# Reading the interface between a minibinder and a Weissella methyltransferase

The target is methylated-DNA--protein-cysteine methyltransferase from Weissella, or possibly one domain of it: MEYFQVMQTPLGKLTLLSDGQALLGCWFENQKHFGGKYDLTEAEETNTLVLQKAQQWLTDYFAGKAPDVATIPLKLKVSPFQQQVLQALQQLPYGQTVTYKQICHLLTDDEQRAKNLSRAVGHAVGANPFMIFIPCHRVVGSNGSLTGYAGGLARKKALLNLEQATF

The starting design is an 88-residue minibinder: SDSDYDKPPGLIDEEYIQPLKNLLKDDEKKFREMGLSVLINILAQLRKKGEKKLYNKLKKDIEEFLEVAEDEHPELAEKFRKEFIENQ

A model of the two together, with the target as the first chain:
Amino acid sequence: MEYFQVMQTPLGKLTLLSDGQALLGCWFENQKHFGGKYDLTEAEETNTLVLQKAQQWLTDYFAGKAPDVATIPLKLKVSPFQQQVLQALQQLPYGQTVTYKQICHLLTDDEQRAKNLSRAVGHAVGANPFMIFIPCHRVVGSNGSLTGYAGGLARKKALLNLEQATF
Amino acid sequence: SDSDYDKPPGLIDEEYIQPLKNLLKDDEKKFREMGLSVLINILAQLRKKGEKKLYNKLKKDIEEFLEVAEDEHPELAEKFRKEFIENQ
Repeated sequence: MEYFQVMQTPLGKLTLLSDGQALLGCWFENQKHFGGKYDLTEAEETNTLVLQKAQQWLTDYFAGKAPDVATIPLKLKVSPFQQQVLQALQQLPYGQTVTYKQICHLLTDDEQRAKNLSRAVGHAVGANPFMIFIPCHRVVGSNGSLTGYAGGLARKKALLNLEQATF
Repeated sequence: SDSDYDKPPGLIDEEYIQPLKNLLKDDEKKFREMGLSVLINILAQLRKKGEKKLYNKLKKDIEEFLEVAEDEHPELAEKFRKEFIENQ
């Protein structure tokens, strides 16, 4: 059984999905890939303990704090490759940006393979089911271009500015 | 160049696809499989958008790869065959 809550934020509504023990997803209203692989019409609106913790984490985050995401259990039900990419994203420091090149080089030391991974990494970053909790908004182009964000570039810029990131 | 790594501006063309096709030639199975998985998803997008030329070319490239690699990627091969060969 999946459970959900909708939370108001300065950047619009967030939908939080849980299985009762871990977060399964977090999506902005009207974003690309909303709901991921889950059918949210079958989820029950119930404020489980993990959803309460996630909401408090987000409250702290939007207050300009850097809450520790390790306190929120995330269940990554994704392909092995996307899991590697999301795990790399989980290491990105608050208030800092990284490039797609840097993400590719976390996956391999081979320069040609890293270049070949660029599009696949882009797709995996763009399909991140844990908006904010897994910081895909911190991945930028080599020239500082925001490039893309499932929640829209306006939200990406706002998140980076909230974190006081230079980009 | 560092710009080779940047996510393209949302247009899917041959230049966008080429790095994914290069992954099909990678020495390691996990990177070949990842390239195949993303290319299959792109093929579905091209069909939905009506990009007939690029769709046909990419479909052929995937078919040629699977002629020799199908046993290595049985679940992805089945998905491709069901969606793009049998369900036309």

The site is mostly helical and rich in basic side chains. The binder's N-terminal loop lies against target Tyr100, Lys101 and Ser142. Its first helix runs past target Asn116 and Arg119, the following loop meets Arg113, and its second helix covers Phe81, Leu117, Ala120 and His123.

All structures and binding effects described here are computed predictions, not measurements. Each mutant is compared with the parent sequence, meaning the best design up to that point.

## 1. D6F/Q45W

When D6F/Q45W is introduced into the parent sequence, predicted binding is greatly weakened. Binder Asp6 packs against target Gly141 and Ser142, hydrogen bonding to the serine's side chain and backbone, while binder Gln45 only grazes target His123. Phenylalanine cannot make those side-chain bonds, a plausible cost, but the mutant has no reliable pose and the tryptophan may also contribute.

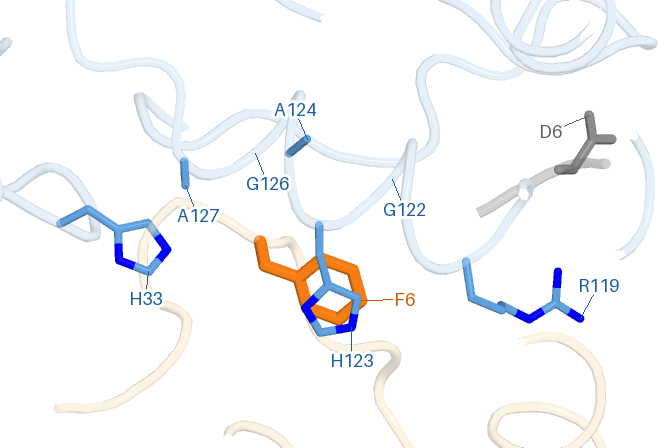
D6F is laid onto the parent's pose near target Arg119, Gly122 and His123, with the old side chain gray, the new one orange and target residues blue. Throughout, dashed lines are the polar contacts of just the one model drawn; the discussion ignores those that don't recur across predictions.

## 2. Y5M/K7S

The Y5M/K7S mutant is predicted to bind less tightly than the parent. Binder Tyr5 nestles among target Tyr100, Lys101, Cys104, Ala114, Lys115 and Ser118 and hydrogen bonds to His105, whereas binder Lys7 makes only glancing contact. The mutant's placement is uncertain, but losing the ring and its hydroxyl seems the likelier cause.

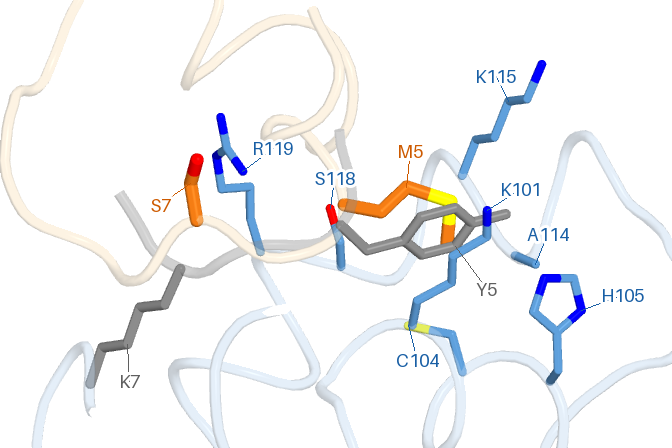
Y5M/K7S is shown with target Lys101, Cys104, His105, Lys115 and Arg119.

## 3. Y5H/D6R/E28G

Following Y5H/D6R/E28G, the modelled complex shows severely impaired binding. Three binder contacts are disturbed at once: Tyr5 in its pocket, Asp6 at target Ser142, and the salt bridge from Glu28 to target Arg113. Trading away two acids and adding an arginine probably suits this basic surface poorly, though no trustworthy pose emerges to show it.

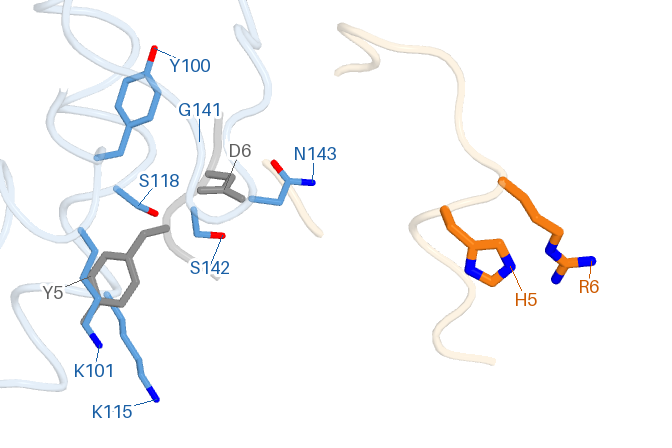
Y5H/D6R is superimposed on the parent's pose beside target Tyr100, Lys101, Gly141 and Ser142.

## 4. Y5K/L23F

With Y5K/L23F in the parent sequence, binding is predicted to weaken sharply, and the binder cannot be placed with confidence. Lysine at position 5 would bring positive charge between target Lys101 and Lys115. Phenylalanine might also crowd the spot where binder Leu23 rests on target Asn116 and Leu117. Either could be responsible.

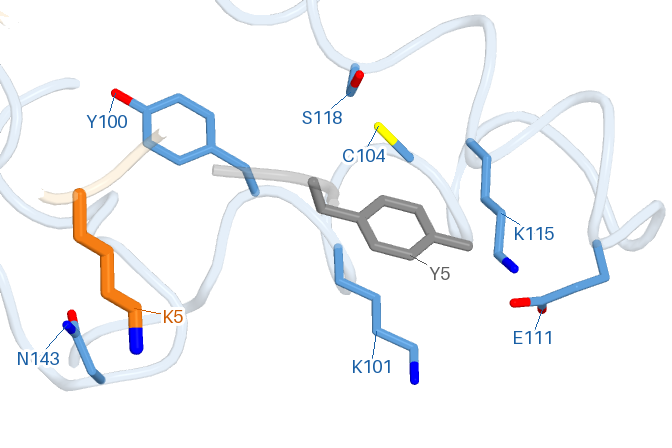
Y5K is laid onto the parent's pose among target Tyr100, Lys101, Glu111 and Lys115.

## 5. D6V/K7R

The D6V/K7R mutant is expected to bind less tightly than the parent. Valine offers no polar group to replace the bonds from binder Asp6 to target Ser142, while arginine keeps the charge of the lightly engaged binder Lys7. That points toward position 6, although the pose is too uncertain to check.

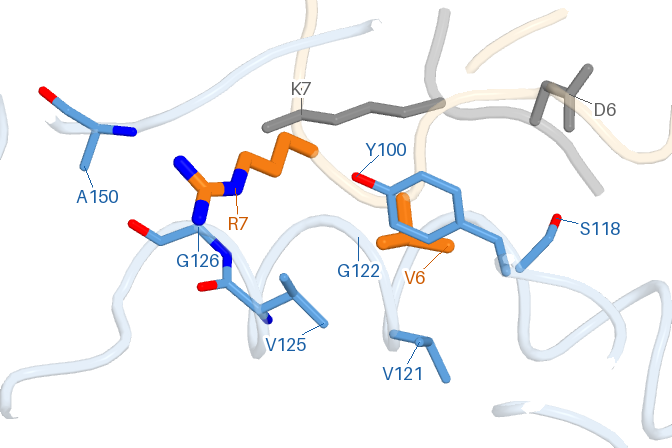
D6V/K7R is overlaid on the parent's pose near target Tyr100, Ser118, Gly122 and Gly126.

## 6. P8W/N22T/L23Y

Following P8W/N22T/L23Y, predicted binding is badly impaired. In the parent, binder Pro8 lies against target Arg119, Asn22 hydrogen bonds to target Asn116, and Leu23 touches target Asn116 and Leu117. Two large rings may not fit, and threonine may fall short of the hydrogen bond. No dependable pose is available to separate these possibilities.

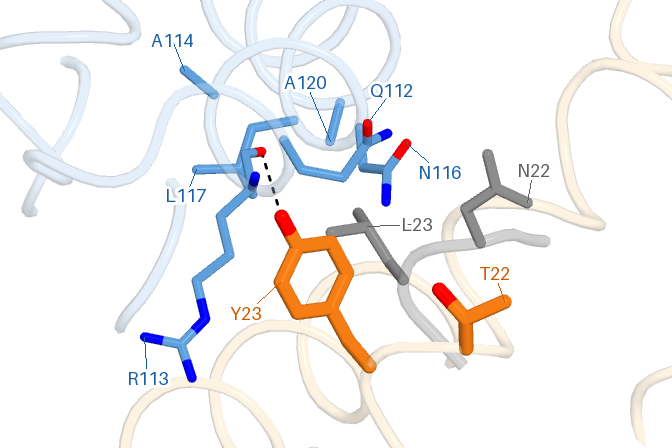
L23Y and N22T are shown with target Arg113, Asn116 and Leu117.

## 7. N41E

When N41E is introduced, predicted binding improves. Binder Asn41, on the second helix, has no lasting contact with the target, but Glu41 hydrogen bonds to target His123. The longer side chain probably supplies the needed reach, and its negative charge should suit the basic site. N41E is carried forward.

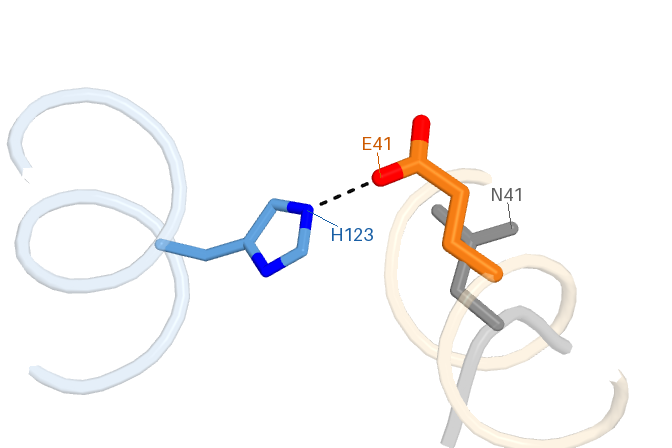
N41E is shown beside target His123.

## 8. L20Y

The L20Y mutant is predicted to bind far less tightly than the parent. Binder Leu20, on the first helix, packs against target Arg119 and Ala120. Tyr20 gives up Arg119 but keeps Ala120 and hydrogen bonds to its backbone, and new binder contacts form around target Pro80, Phe81 and Gln84. These contacts do not explain so large a loss; the ring may simply be too bulky here.

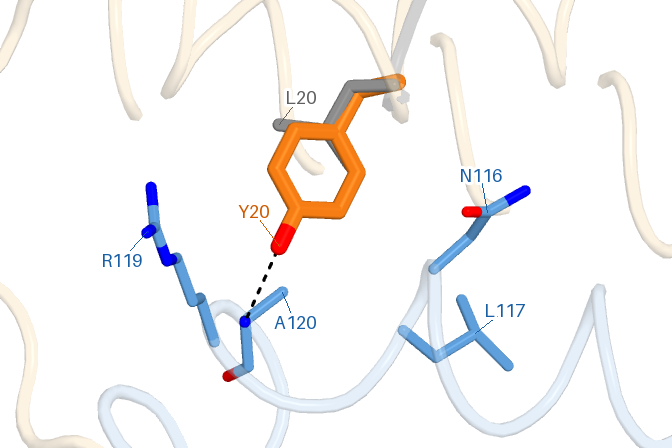
L20Y is shown near target Arg119 and Ala120, with the old binder laid onto the new pose.

## 9. D6S

Following D6S, the computed complex shows impaired binding. Binder Asp6 holds target Gly141 and Ser142 and makes a backbone hydrogen bond to target Arg119. Ser6 keeps none of this and merely brushes target Thr147, while binder Asp2 stops packing against target Lys101. This single substitution suggests that a small polar group is not enough, and that the carboxylate helps seat the loop.

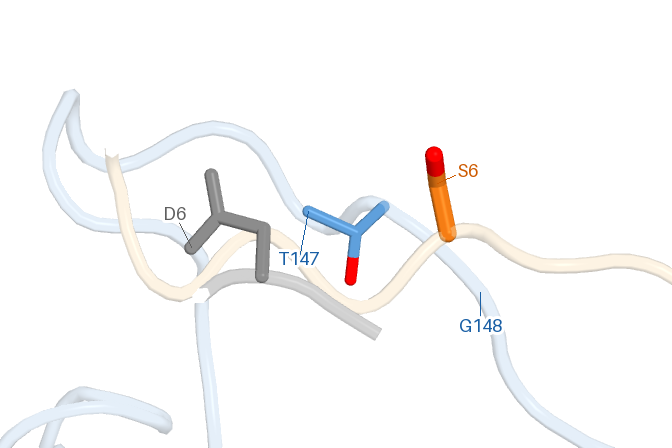
D6S is shown near target Thr147 and Gly148, with the old binder laid onto the new pose.

## 10. E15D/D26P/E28D

Introducing E15D/D26P/E28D greatly weakens predicted binding and leaves the pose unresolved. Binder Glu15 hardly reaches target Arg119, but binder Asp26 and Glu28 both form salt bridges to target Arg113. Proline removes one acid and constrains the loop, and aspartate shortens the other, so a disrupted grip on Arg113 is a reasonable guess.

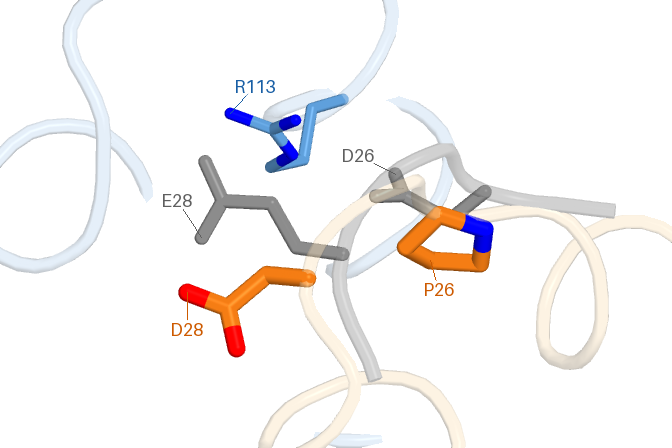
D26P/E28D is superimposed on the parent's pose beside target Arg113.

## 11. P19D/M34Y

The P19D/M34Y mutant is predicted to bind more tightly than the parent. Binder Pro19 touches target Asn116 and Arg119, and Asp19 keeps only Asn116. Binder Tyr34 retains methionine's contact with target Phe81 and trades Ala120 for Gln84, while binder Lys7 and Leu11 gain contacts with target Arg119. An aromatic partner for Phe81 could help, as could an acid replacing a helical proline near Arg119. Both substitutions are carried forward, their contributions unseparated.

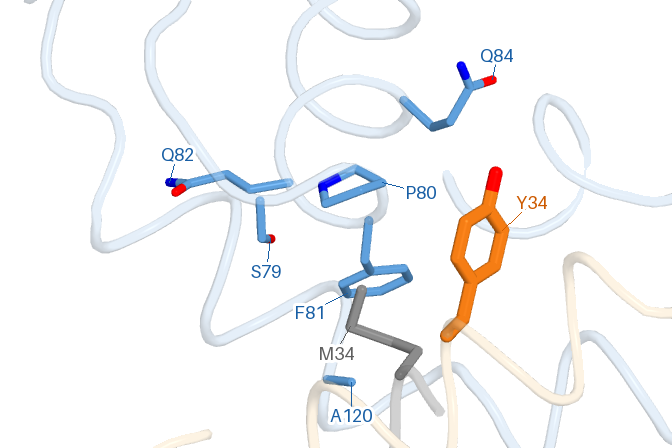
M34Y is shown with target Pro80, Phe81, Gln84 and Ala120.

## 12. D13E

Following D13E, the complex shows impaired binding in the prediction. Binder Asp13, a loop residue, forms a salt bridge with target Arg119, which Glu13 scarcely touches. Binder Glu15 and Asp19 pair with that arginine instead, while Lys7 loses its packing and Leu11 its backbone bond there. The extra methylene apparently rearranges this network, though the contacts do not show why the new arrangement fares worse.

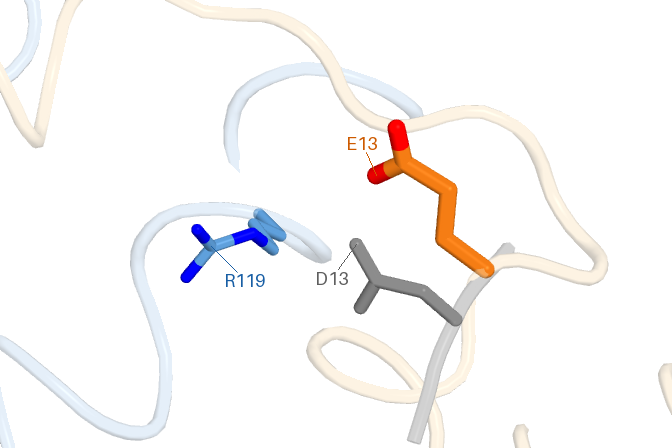
D13E is shown beside target Arg119.

## 13. K7L/L20N/F31E

When K7L/L20N/F31E is introduced, predicted binding falls steeply and no convincing pose remains. Binder Lys7 lies against target Arg119, and binder Leu20 now only skims target Asn116 and Ala120. Binder Phe31 covers target Thr108, Arg113 and Leu117. Putting a charge on that partly hydrophobic patch may be costly, but the three changes cannot be disentangled.

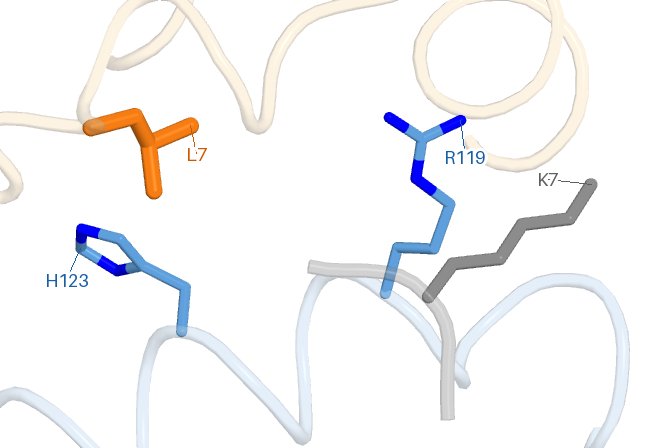
K7L is overlaid on the parent's pose near target Arg119 and His123.

## 14. S3Y/Y16R/S37E

The S3Y/Y16R/S37E mutant is expected to bind less tightly than the parent. Two marginal binder serines gain partners: Tyr3 engages target Lys115, Ser118 and Arg119, and Glu37 hydrogen bonds to target Ser79. However, Arg16 loses tyrosine's contact with target Ala120 and sits against target Arg119, where like charges may repel. The pose shifts, and binder contacts from Asp2, Leu11 and Asp13 are lost, so no single cause is established.

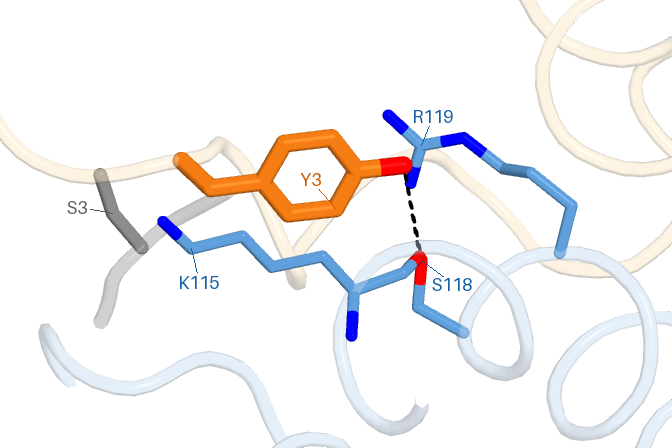
S3Y is shown with target Lys115, Ser118 and Arg119, the old binder laid onto the new pose.

## 15. K7R/L11I/F31Y

Following K7R/L11I/F31Y, modelled binding is essentially unchanged, and the parent is retained. Binder Arg7 sits against target Arg119 as lysine does, while Ile11 loses leucine's backbone bond to it. Binder Tyr31 keeps target Arg113 and Leu117 and exchanges Thr108 for Phe81. The pose shifts, with gains and losses that seem to balance, suggesting that these conservative changes are tolerated together.

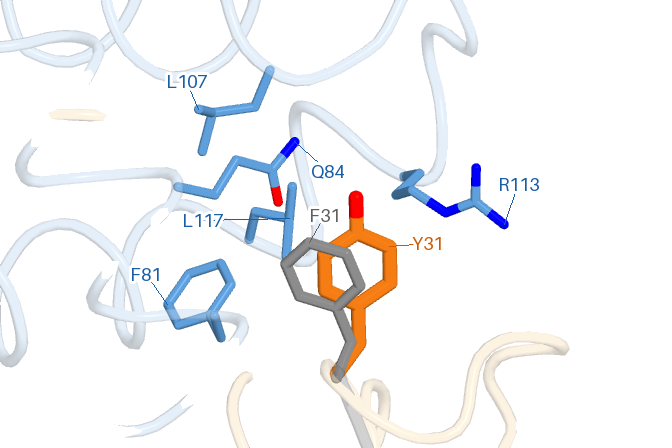
F31Y is shown with target Phe81, Arg113 and Leu117, the old binder laid onto the new pose.

## 16. L20V/S37E/K49E

When L20V/S37E/K49E is introduced, predicted binding improves greatly. Binder Val20 packs against target Arg119, where leucine only skims nearby residues. Glu37 goes beyond serine's faint contact to rest on target Pro80 and hydrogen bond to the Phe81 backbone. Position 49 has no persistent contact before or after, though its charge reversal may help at a distance.

Binder Tyr5 also regains its bond to target His105, and Pro8 meets target Tyr100. The Leu11 and Asp13 contacts with target Arg119 disappear, so they seem dispensable in this setting. All three substitutions are carried forward, and none can be credited alone.

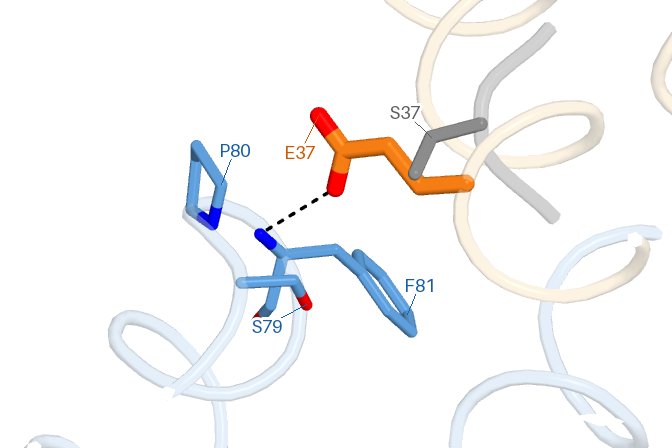
S37E is shown with target Ser79, Pro80 and Phe81.

## 17. D2K/Y34R

The D2K/Y34R mutant is predicted to bind far less tightly than the parent. Binder Asp2 forms a salt bridge with target Lys101, whereas Lys2 finds no stable partner, and binder Tyr5 loses target Tyr100. Arg34 preserves tyrosine's packing on target Phe81 and hydrogen bond to Gln84. The contacts therefore implicate position 2, although both substitutions add positive charge near a basic surface.

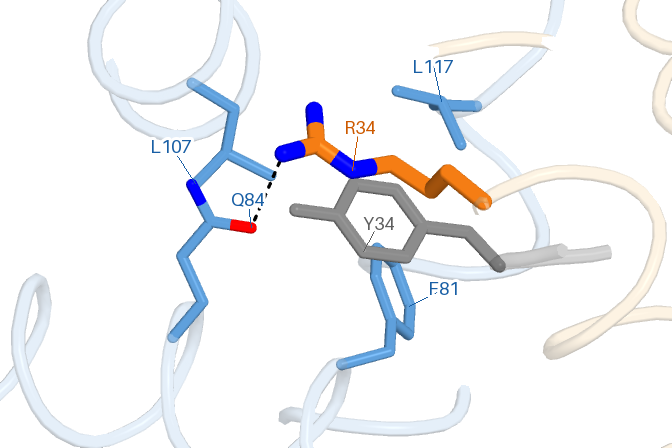
Y34R is shown with target Phe81, Gln84, Leu107 and Leu117.

## 18. Y5H/P8Y

Following Y5H/P8Y, predicted binding is impaired. Binder His5 stays in the pocket but loses tyrosine's packing on target Tyr100 and its hydrogen bonds to target His105 and Glu111. Tyr8 keeps proline's partners, target Tyr100 and Thr147, adds Gly126, Gly148 and Tyr149, and bonds to the Ala150 backbone. This wider footprint may fail to repay the loss at position 5, or may itself strain the loop.

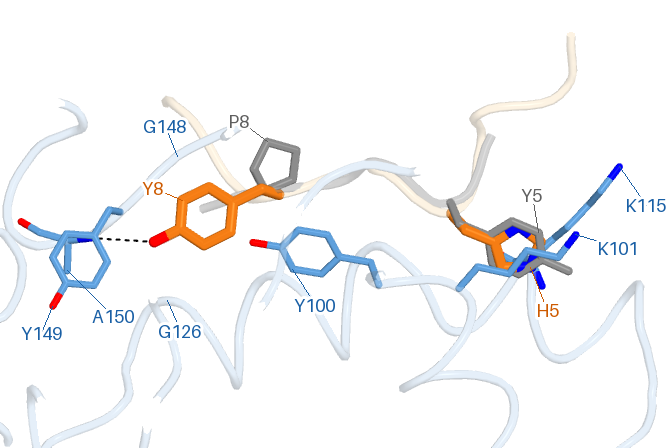
Y5H/P8Y is shown with target Tyr100, Lys101, Lys115, Tyr149 and Ala150.

## The final design

The best design is mutant 16, which carries P19D/L20V/M34Y/S37E/N41E/K49E. It is predicted to bind far better than the starting design, and its modelled interface is confident.

Its sequence is: SDSDYDKPPGLIDEEYIQDVKNLLKDDEKKFREYGLEVLIEILAQLRKEGEKKLYNKLKKDIEEFLEVAEDEHPELAEKFRKEFIENQ

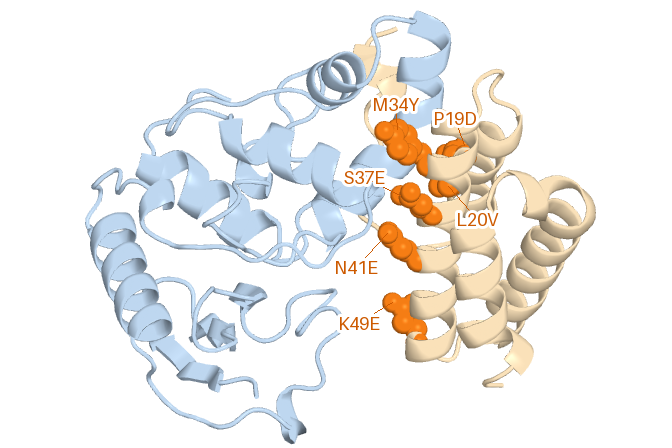
The whole final complex is shown with the target pale blue, the binder pale orange and the side chains that differ from the start as orange spheres.

## What this target wants from a binder

In the N-terminal loop, the predictions favor Asp2 against target Lys101, Tyr5 reaching through the pocket to target His105 and Glu111, and Asp6 bonded to target Ser142. Every mutant that replaces one of these fares worse, although only Asp6 is tested alone.

Along the first helix, they favor Tyr16, an acid at 19 and a compact hydrophobic residue at 20, all contacting target Arg119 in the final model. Binder Leu23 and an aromatic ring at 31 cover target Leu117, while Asp26 and Glu28 pair with target Arg113.

On the second helix, the favored design sets Tyr34 against target Phe81 and Gln84, with Val38 and Ile42 against target His123. Its Glu37 and Glu41 hydrogen bond around target Ser79 to Phe81, Glu41 having moved from His123 to Ser79.

Overall, the predictions favor added negative charge, which every improved mutant carries. They argue against tyrosine at position 20 or lengthening Asp13 and, less directly, against bulky rings at 23, a charge at 31, or basic residues at 2, 5, 6 and 16. New contacts are an unreliable guide, since several mutants gain them and still lose predicted affinity.